Designing a nanobody against a histidine kinase

The target is a histidine kinase from Pseudoduganella aquatica, possibly just one domain of it: MNKNFLAGIVGIFICGGLHAAEHGTEKEAEDLVAKTIAQMKAEGQDKVLAQINSRAAGTELKDLFVFVYDYGGTMLAMGPNKKMVGKNLIDMKDVDGTPLAKGMIDMVKAKGKGWYGPYKFSNPQTSSYEYKKAYCQQAVGETLACVGVYLGDKRPK

The starting binder is a nanobody of 116 residues: EVQLVESGGGLVQAGGSLRLFCAASGFTVSNSYMAWLRQAPGKRREWVALIMQFGYTNYADSVKDRFTISRDNAKNTVSLQMNSLKPEDTAIYFCARLEKGGRILWGQGTQVTVSS

A model of the two together, with the target as the first chain:
Amino acid sequence: MNKNFLAGIVGIFICGGLHAAEHGTEKEAEDLVAKTIAQMKAEGQDKVLAQINSRAAGTELKDLFVFVYDYGGTMLAMGPNKKMVGKNLIDMKDVDGTPLAKGMIDMVKAKGKGWYGPYKFSNPQTSSYEYKKAYCQQAVGETLACVGVYLGDKRPK
Amino acid sequence: EVQLVESGGGLVQAGGSLRLFCAASGFTVSNSYMAWLRQAPGKRREWVALIMQFGYTNYADSVKDRFTISRDNAKNTVSLQMNSLKPEDTAIYFCARLEKGGRILWGQGTQVTVSS
């Protein structure tokens, strides 16, 4: 048996950005959305939006972060990219034509909560353009809170 | 024919600034997914900055708050303003258009060298 081959394969997967970067799980994404919505209901939406936009403790976990749209497609919060707060992104699509905000909003309007994707999006932590899916749930009023999970640079099944 | 031509590279001292330009022909940049990537010797090519539809921008963590991507629709160009340059920013910088199916159209690149 070639030990270099086995070590090389294991080393690549172990030392790859997926293992070395602290990737959040789907369960952690769902929990972060639920926690954020509970906080909005308990403390007021505007206060929690400000906490998200300041990247306050508890608003992010590993590579997971909360983002919030209203149903019109306006970005209300996104701590890692707060320059986009206030922009209307309802018509934005990924490079393959997959709707982003509109798809998440339509899904939440139809189902209340769920996973949306896959779609392609930039990952500032890995410096790559990756597949992603987002768990989204209706928040306070006509808003939704989402957390995305990066799936890597190959199209998932 | 579609082409991307980078310019503005050069030698600059650490802490300095440089502005890169990318001239596009054969398509318009206004609704395209445009990016800057870089490749340092011995390293893989990495995303630096992305500009998407409706002015959505995103940056690699290593350059955030120091670099700014923008486009000039009238001149059909994309630019990268690079401030507070560090020796680790030394690389060949490529303008790119992201396409459906994961395809990427590349320019030839422009060298940026940051001396200590």
């Amino acid at each position: 048996m070639n030990k270099n081959f086995l070590a090389g394969i294991v080393g690549i997967f172990i030392c790859g950005g997926l293992h070395a970067a602290e990737h959040g799980t789907e369960k952690e994404a769902e929990d972060l959305v639920a926690k954020t919505i509970a906080q909005m209901k308990a403390e007021g939406q505007d206060k929690v939006l400000a906490q998200i936009n300041s990247r306050a403790a508890g608003t992010e976990l590993k590579d997971l972060f909360v983002f919030v749209y209203d149903y019109g497609g306006t970005m209300l919060a996104m701590g890692p990219n707060k320059k986009m707060v206030g922009k209307n992104l309802i018509d934005m699509k990924d490079v393959d034509g997959t709707p982003l905000a509109k798809g998440m909003i339509d899904m939440v309007k139809a189902k209340g909560k769920g996973w949306y994707g896959p779609y392609k999006f930039s990952n500032p932590q890995t410096s790559s353009y990756e597949y992603k899916k987002a768990y989204c749930q209706q928040a306070v009023g006509e808003t939704l809170a989402c957390v995305g999970v990066y799936l890597g640079d190959k199209r998932p099944k | 024919e579609v082409q991307l031509v980078e310019s503005g590279g050069g030698l600059v001292q650490a802490g300095g600034s440089l502005r890169l330009f990318c001239a596009a022909s054969g398509f318009t940049v206004s609704n395209s997914y445009m990016a800057w990537l870089r490749q340092a010797p011995g390293k893989r090519r990495e995303w630096v900055a992305l500009i998407m539809q409706f002015g959505y921008t995103n940056y690699a963590d290593s350059v955030k708050d120091r670099f700014t991507i923008s486009r000039d629709n009238a001149k059909n160009t994309v630019s990268l303003q690079m401030n507070s340059l560090k020796p680790e920013d030394t690389a060949i910088y490529f303008c790119a258009r992201l396409e459906k199916g994961g395809r990427i159209l590349w320019g030839q690149g422009t060298q940026v060298t940051v001396s200590s």

Residues are numbered sequentially along each chain, not by an antibody scheme. Nothing here is measured: structures and effects on binding are all model predictions.

The site spans target loops that include N81, L89 and D91 to D96, the helical M84, and strand residues around F121, S122, S127 and Y129. The binder's CDR2 meets the middle of this surface, Y33 of CDR1 and the CDR3 loop lie by target K93 to D96, and framework W47 rests on target S127 to Y129. Each trial changes the best binder so far, called the parent, and is compared with it.

1. L50->V with G101->E ranks about level with the parent. In CDR2, L50 only grazes target S122 and Y129, and the shorter valine grazes S122 alone. In CDR3, position 101 hydrogen-bonds to target D96 through its backbone, which glutamate can do as well as glycine. The parent stays.

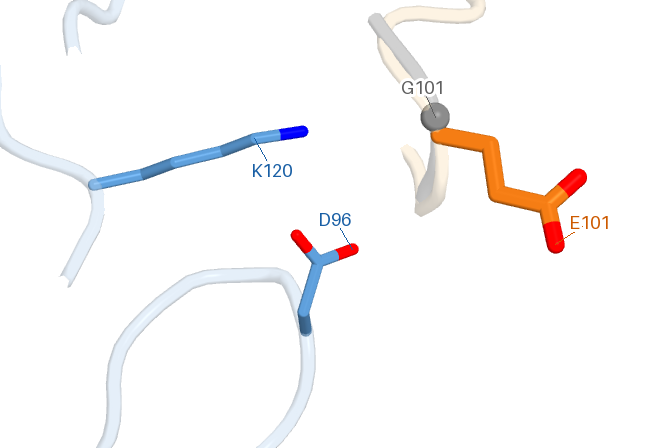
G101->E near target D96 and K120, with the old binder laid onto the new pose; in the close-ups, old side chains are gray, new ones orange and target residues blue. Dashes in these pictures mark polar contacts in a single prediction; the text follows the consensus of the predictions, so the two can differ.

2. L50->Q with K100->W ranks far worse. The binder can no longer be placed reliably, so its new contacts are unknown. K100 of CDR3 lies against target D96 in the parent, and a bulky, neutral indole may suit that acidic spot poorly, but the polar glutamine at 50 could equally be responsible.

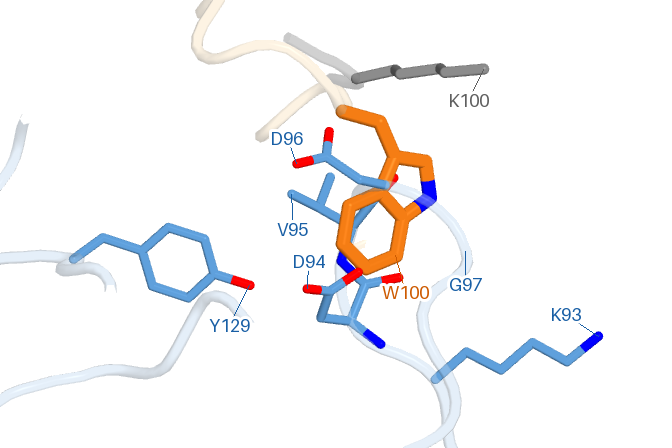
K100->W beside target V95, D96 and Y129, with the variant laid onto the parent's pose.

3. M52->E with G55->E, both in CDR2, ranks far worse. M52 packs against target M92 and F121, whereas glutamate trades that packing for a hydrogen bond to target S122. E55 finds no lasting partner where glycine brushed target M84 and K87. One hydrogen bond probably cannot repay the cost of putting a charge beside nonpolar side chains, though the two changes are not separated.

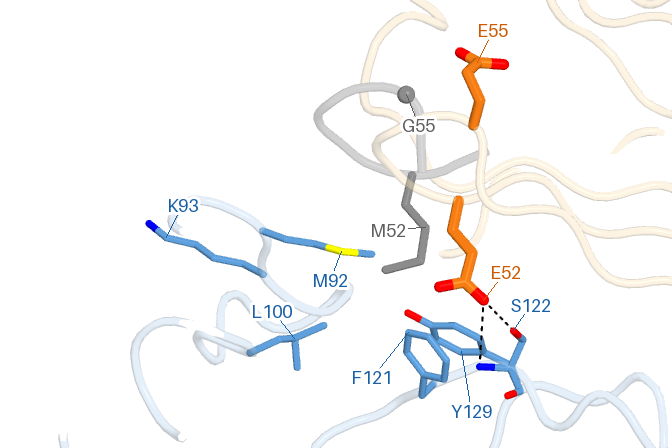
M52->E and G55->E, with target M92, F121, S122 and Y129.

4. Y33->R with G55->Y ranks far below the parent. No dependable pose emerges. The parent's Y33 hydrogen-bonds to the backbone of target K93 and lies on D94 and V95. Arginine may be a poor substitute for that ring despite the nearby acids, or a tyrosine at 55 may crowd the CDR2 loop.

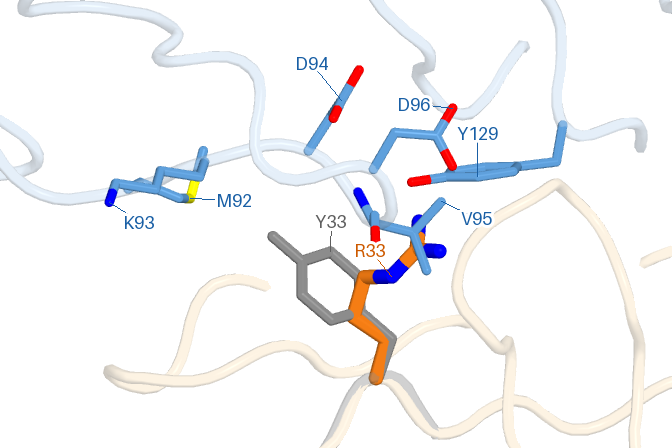
Y33->R near target K93, D94 and V95, with the variant laid onto the parent's pose.

5. M52->Q with N58->L also ranks far worse. The binder's position becomes uncertain. Within CDR2, the pair puts a polar amide where M52 meets target M92 and F121, and a hydrocarbon where N58 hydrogen-bonds to target S122. Either mismatch could account for the result.

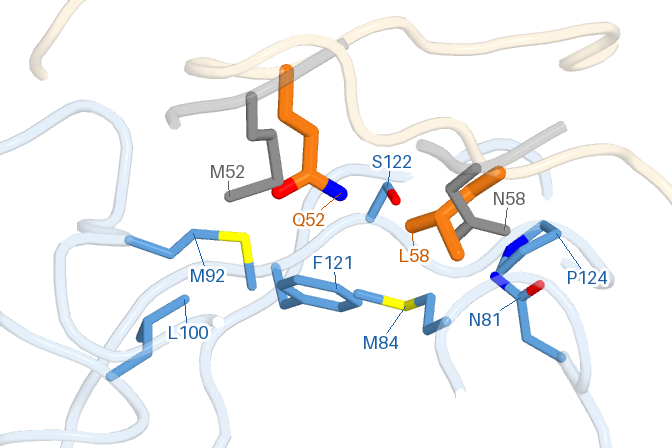
N58->L and M52->Q, with target M92, F121, S122 and P124.

6. With L50->P and G55->A, the design ranks worse. P50 packs against target S127 and Y129, while A55 makes no consistent contact. The binder shifts: M52 and Q53 gain packing, but F54 leaves target D91 and Y56 leaves target M92. Proline restricts the backbone and alanine lacks glycine's freedom, so altered CDR2 geometry is a plausible cause.

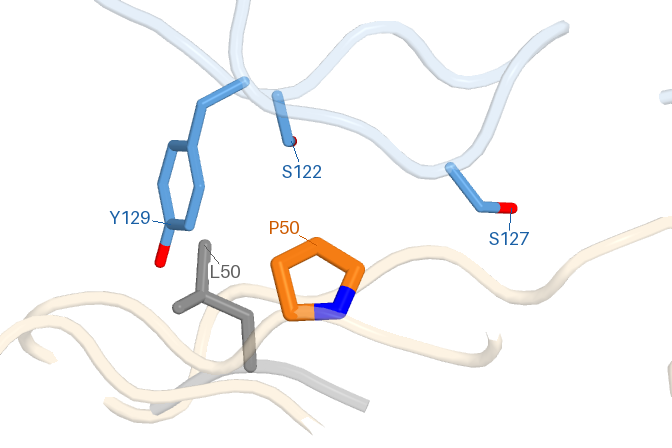
L50->P, with target S122, S127 and Y129.

7. F54->Y with T57->V ranks better. In CDR2, F54 lies on target D91 and M92; tyrosine lies on L89 and M92, and its backbone hydrogen-bonds to target K87. V57 keeps threonine's backbone bond to target N81, a contact that needs no side-chain hydroxyl. Binder L50, M52 and Q53 gain packing, while Y33 and Y56 lose some. The CDR2 loop may simply sit more snugly, and neither change can be credited alone. Both carry forward.

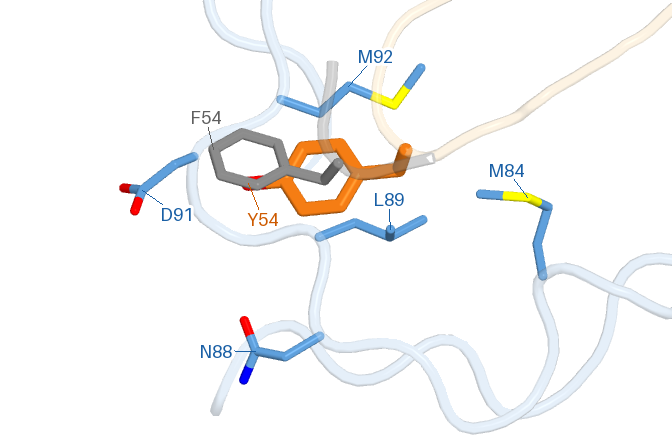
F54->Y, with target L89, D91 and M92.

8. Y33->F with Y56->I ranks better than the new parent. Without its hydroxyl, position 33 loses the bond to the backbone of target K93, but the ring keeps D94 and Y129 and regains V95. In CDR2, Y56 touches target M78, N81, M84 and F121, whereas isoleucine settles against M84, L89 and M92. A compact, branched side chain plausibly suits that nonpolar trio. Although binder Y54 loses its bond to target K87, this pair becomes part of the parent.

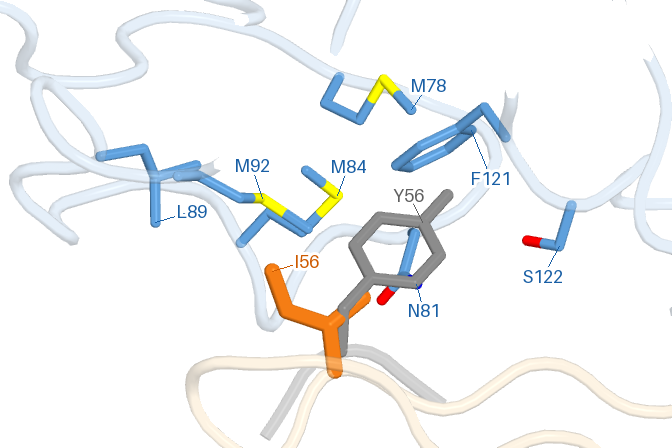
Y56->I, with target M78, N81, M84, L89, M92 and F121.

9. M52->E with I56->Y ranks far worse. The parent's M52 now packs against target F121, S122 and Y129. Glutamate keeps F121 and hydrogen-bonds to both the side chain and backbone of S122, but loses Y129. Y56 returns to its earlier partners, leaving target L89 and M92, and binder W47 loses target S128 and Y129. As in trial 3, new hydrogen bonds at 52 do not seem to make up for lost nonpolar packing.

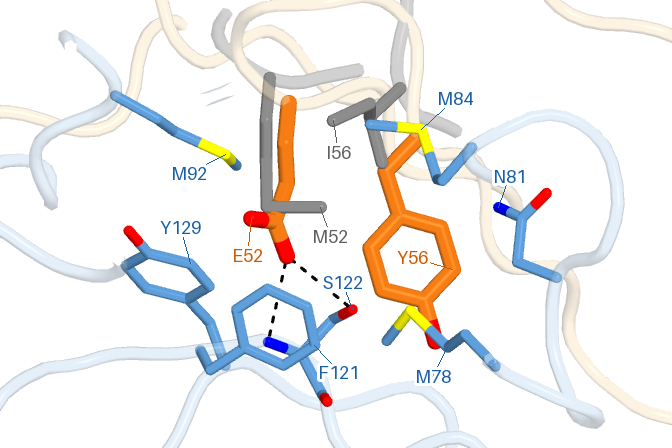
I56->Y and M52->E, with target M78, M84, F121, S122 and Y129.

10. I56->F with L98->P ranks far worse. F56 reaches target M78, N81, M84, M92 and F121 but gives up L89. In CDR3, proline still touches target Y129, as leucine does. The contacts do not explain so large a drop; proline may distort the base of CDR3, or the ring at 56 may fit less comfortably than isoleucine.

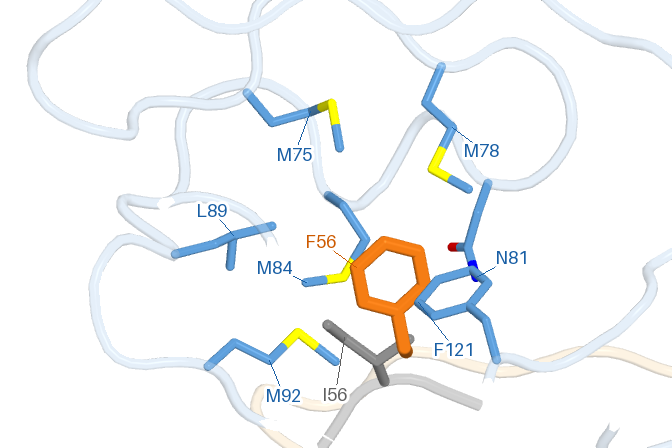
I56->F, with target M78, M84, L89, M92 and F121.

11. Y59->H with G102->D ranks better. At the end of CDR2, both tyrosine and histidine only skim the target around P124, Q125 and S127. In CDR3, G102 merely brushes target K120, but aspartate forms a salt bridge with it, and both hydrogen-bonds to and packs against target Y131. These contacts are the likelier source of the gain, despite the like charge of target D96 nearby, though H59 may contribute. Both changes are kept.

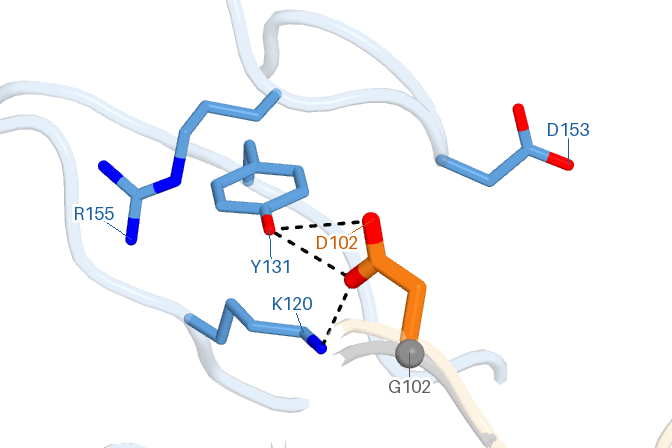
G102->D, with target K120, Y131, D153 and R155.

12. Y54->R with H59->Q ranks far worse. The complex has no trustworthy arrangement to inspect. Since the parent's Y54 covers target L89, D91 and M92 while H59 is peripheral, loss of the ring is the likelier cause. Having an acid nearby does not by itself make a good site for arginine.

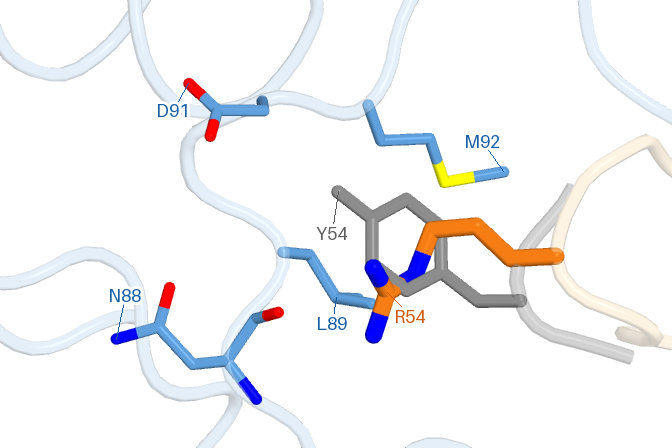
Y54->R near target L89, D91 and M92, with the variant laid onto the parent's pose.

13. L50->R with G101->L ranks far below the parent. By now L50 packs against target S122 and Y129, with a backbone bond to S127. Arginine keeps Y129 and bonds to the backbone of S127, but binder W47 loses its packing on target S127, S128 and Y129. L101 retains the backbone bond to target D96. Because position 101 accepts glutamate in trial 1, the long, charged residue at 50 is the stronger suspect.

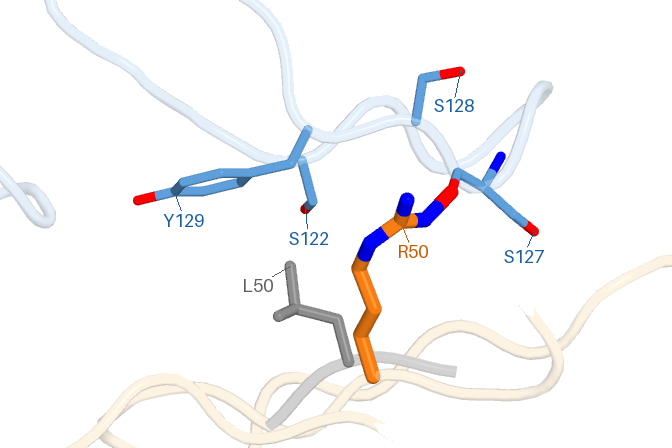
L50->R, with target S122, S127, S128 and Y129.

14. L50->I with D102->N ranks about the same. Isoleucine packs against target S127 and Y129, and binder A49 gains a backbone bond to S127 as L50 and N58 lose theirs. Asparagine replaces the salt bridge with a hydrogen bond to target K120, keeps the bond to Y131, and removes the like charge beside D96. This suggests that hydrogen bonding at 102 may matter more than charge. The parent is retained.

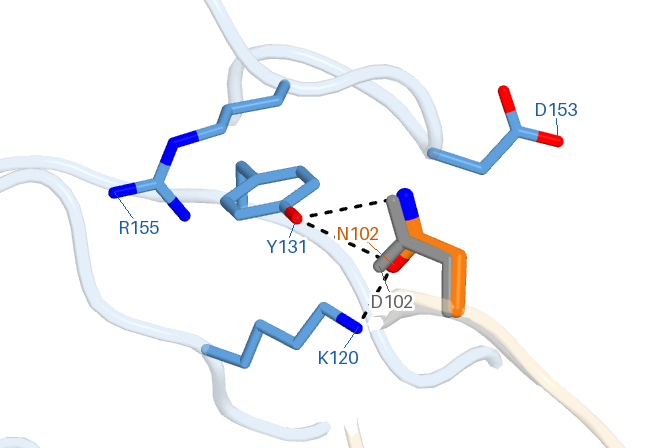
D102->N, with target K120, Y131, D153 and R155.

15. N58->D with G101->A ranks far worse. The pose is too uncertain to read. The parent's N58 hydrogen-bonds to target S122, packs against S122 and S127, and bonds to S127 through its backbone. Aspartate has a similar shape but adds charge and lacks the amide's hydrogen-bond donor. That seems a likelier problem than alanine at 101, where the bond to target D96 has survived larger side chains.

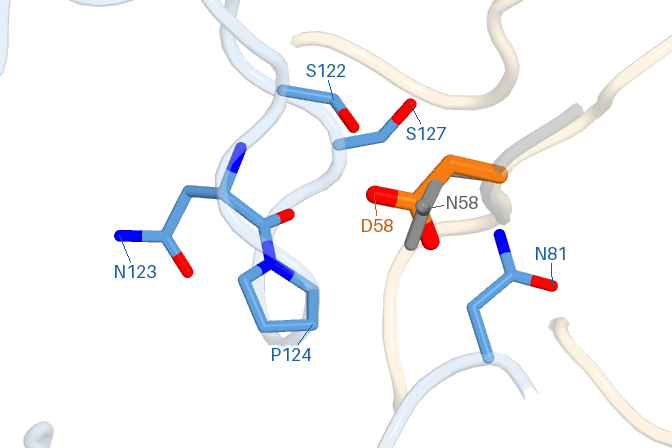
N58->D near target N81, S122 and S127, with the variant laid onto the parent's pose.

16. Y54->N with N58->L ranks far worse. N54 scarcely reaches target M92, leaving the ring's contacts with L89 and D91 unreplaced. L58 packs against target F121 but loses the bonds to S122 and S127. The binder shifts, with F33 losing target Y129 and L50 losing S122 and S127. Both changes remove contacts, so they may share the cost.

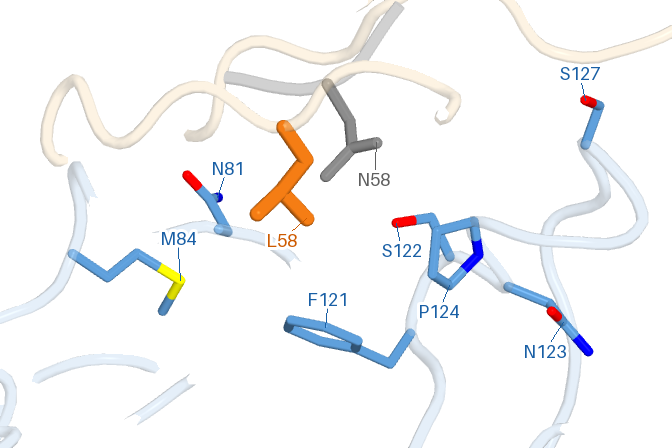
N58->L, with target F121, S122, P124 and S127.

The best design is the one from trial 11, carrying Y33->F, F54->Y, Y56->I, T57->V, Y59->H and G102->D. It ranks far better than the start, and its interface is predicted with confidence.

Its sequence is: EVQLVESGGGLVQAGGSLRLFCAASGFTVSNSFMAWLRQAPGKRREWVALIMQYGIVNHADSVKDRFTISRDNAKNTVSLQMNSLKPEDTAIYFCARLEKGDRILWGQGTQVTVSS

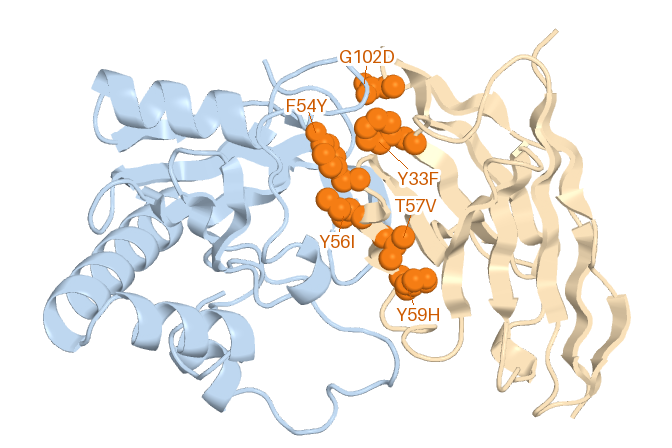
The final complex, with the target pale blue, the binder pale orange and the side chains that differ from the start as orange spheres.

What does this target want? Changes always come in pairs, so preferences at single positions are inferences. The predictions favor a largely nonpolar CDR2 face: methionine at binder position 52 against target F121 and Y129, an aromatic ring at 54 over L89 and M92, and isoleucine at 56 among M84, L89 and M92. They also favor a ring at binder 33 by target D94, V95 and Y129, and an aliphatic residue at 50, with binder W47 and L98 completing the packing around target Y129.

The favored polar contacts are binder N58 with target S122, and aspartate or asparagine at binder 102 with target K120 and Y131. Binder positions 57 and 101 bond through their backbones and appear to allow some variety. The predictions argue against polar or charged side chains at 50 and 52, giving up the ring at 33 or 54, replacing G55 or N58, and proline at 50 or 98.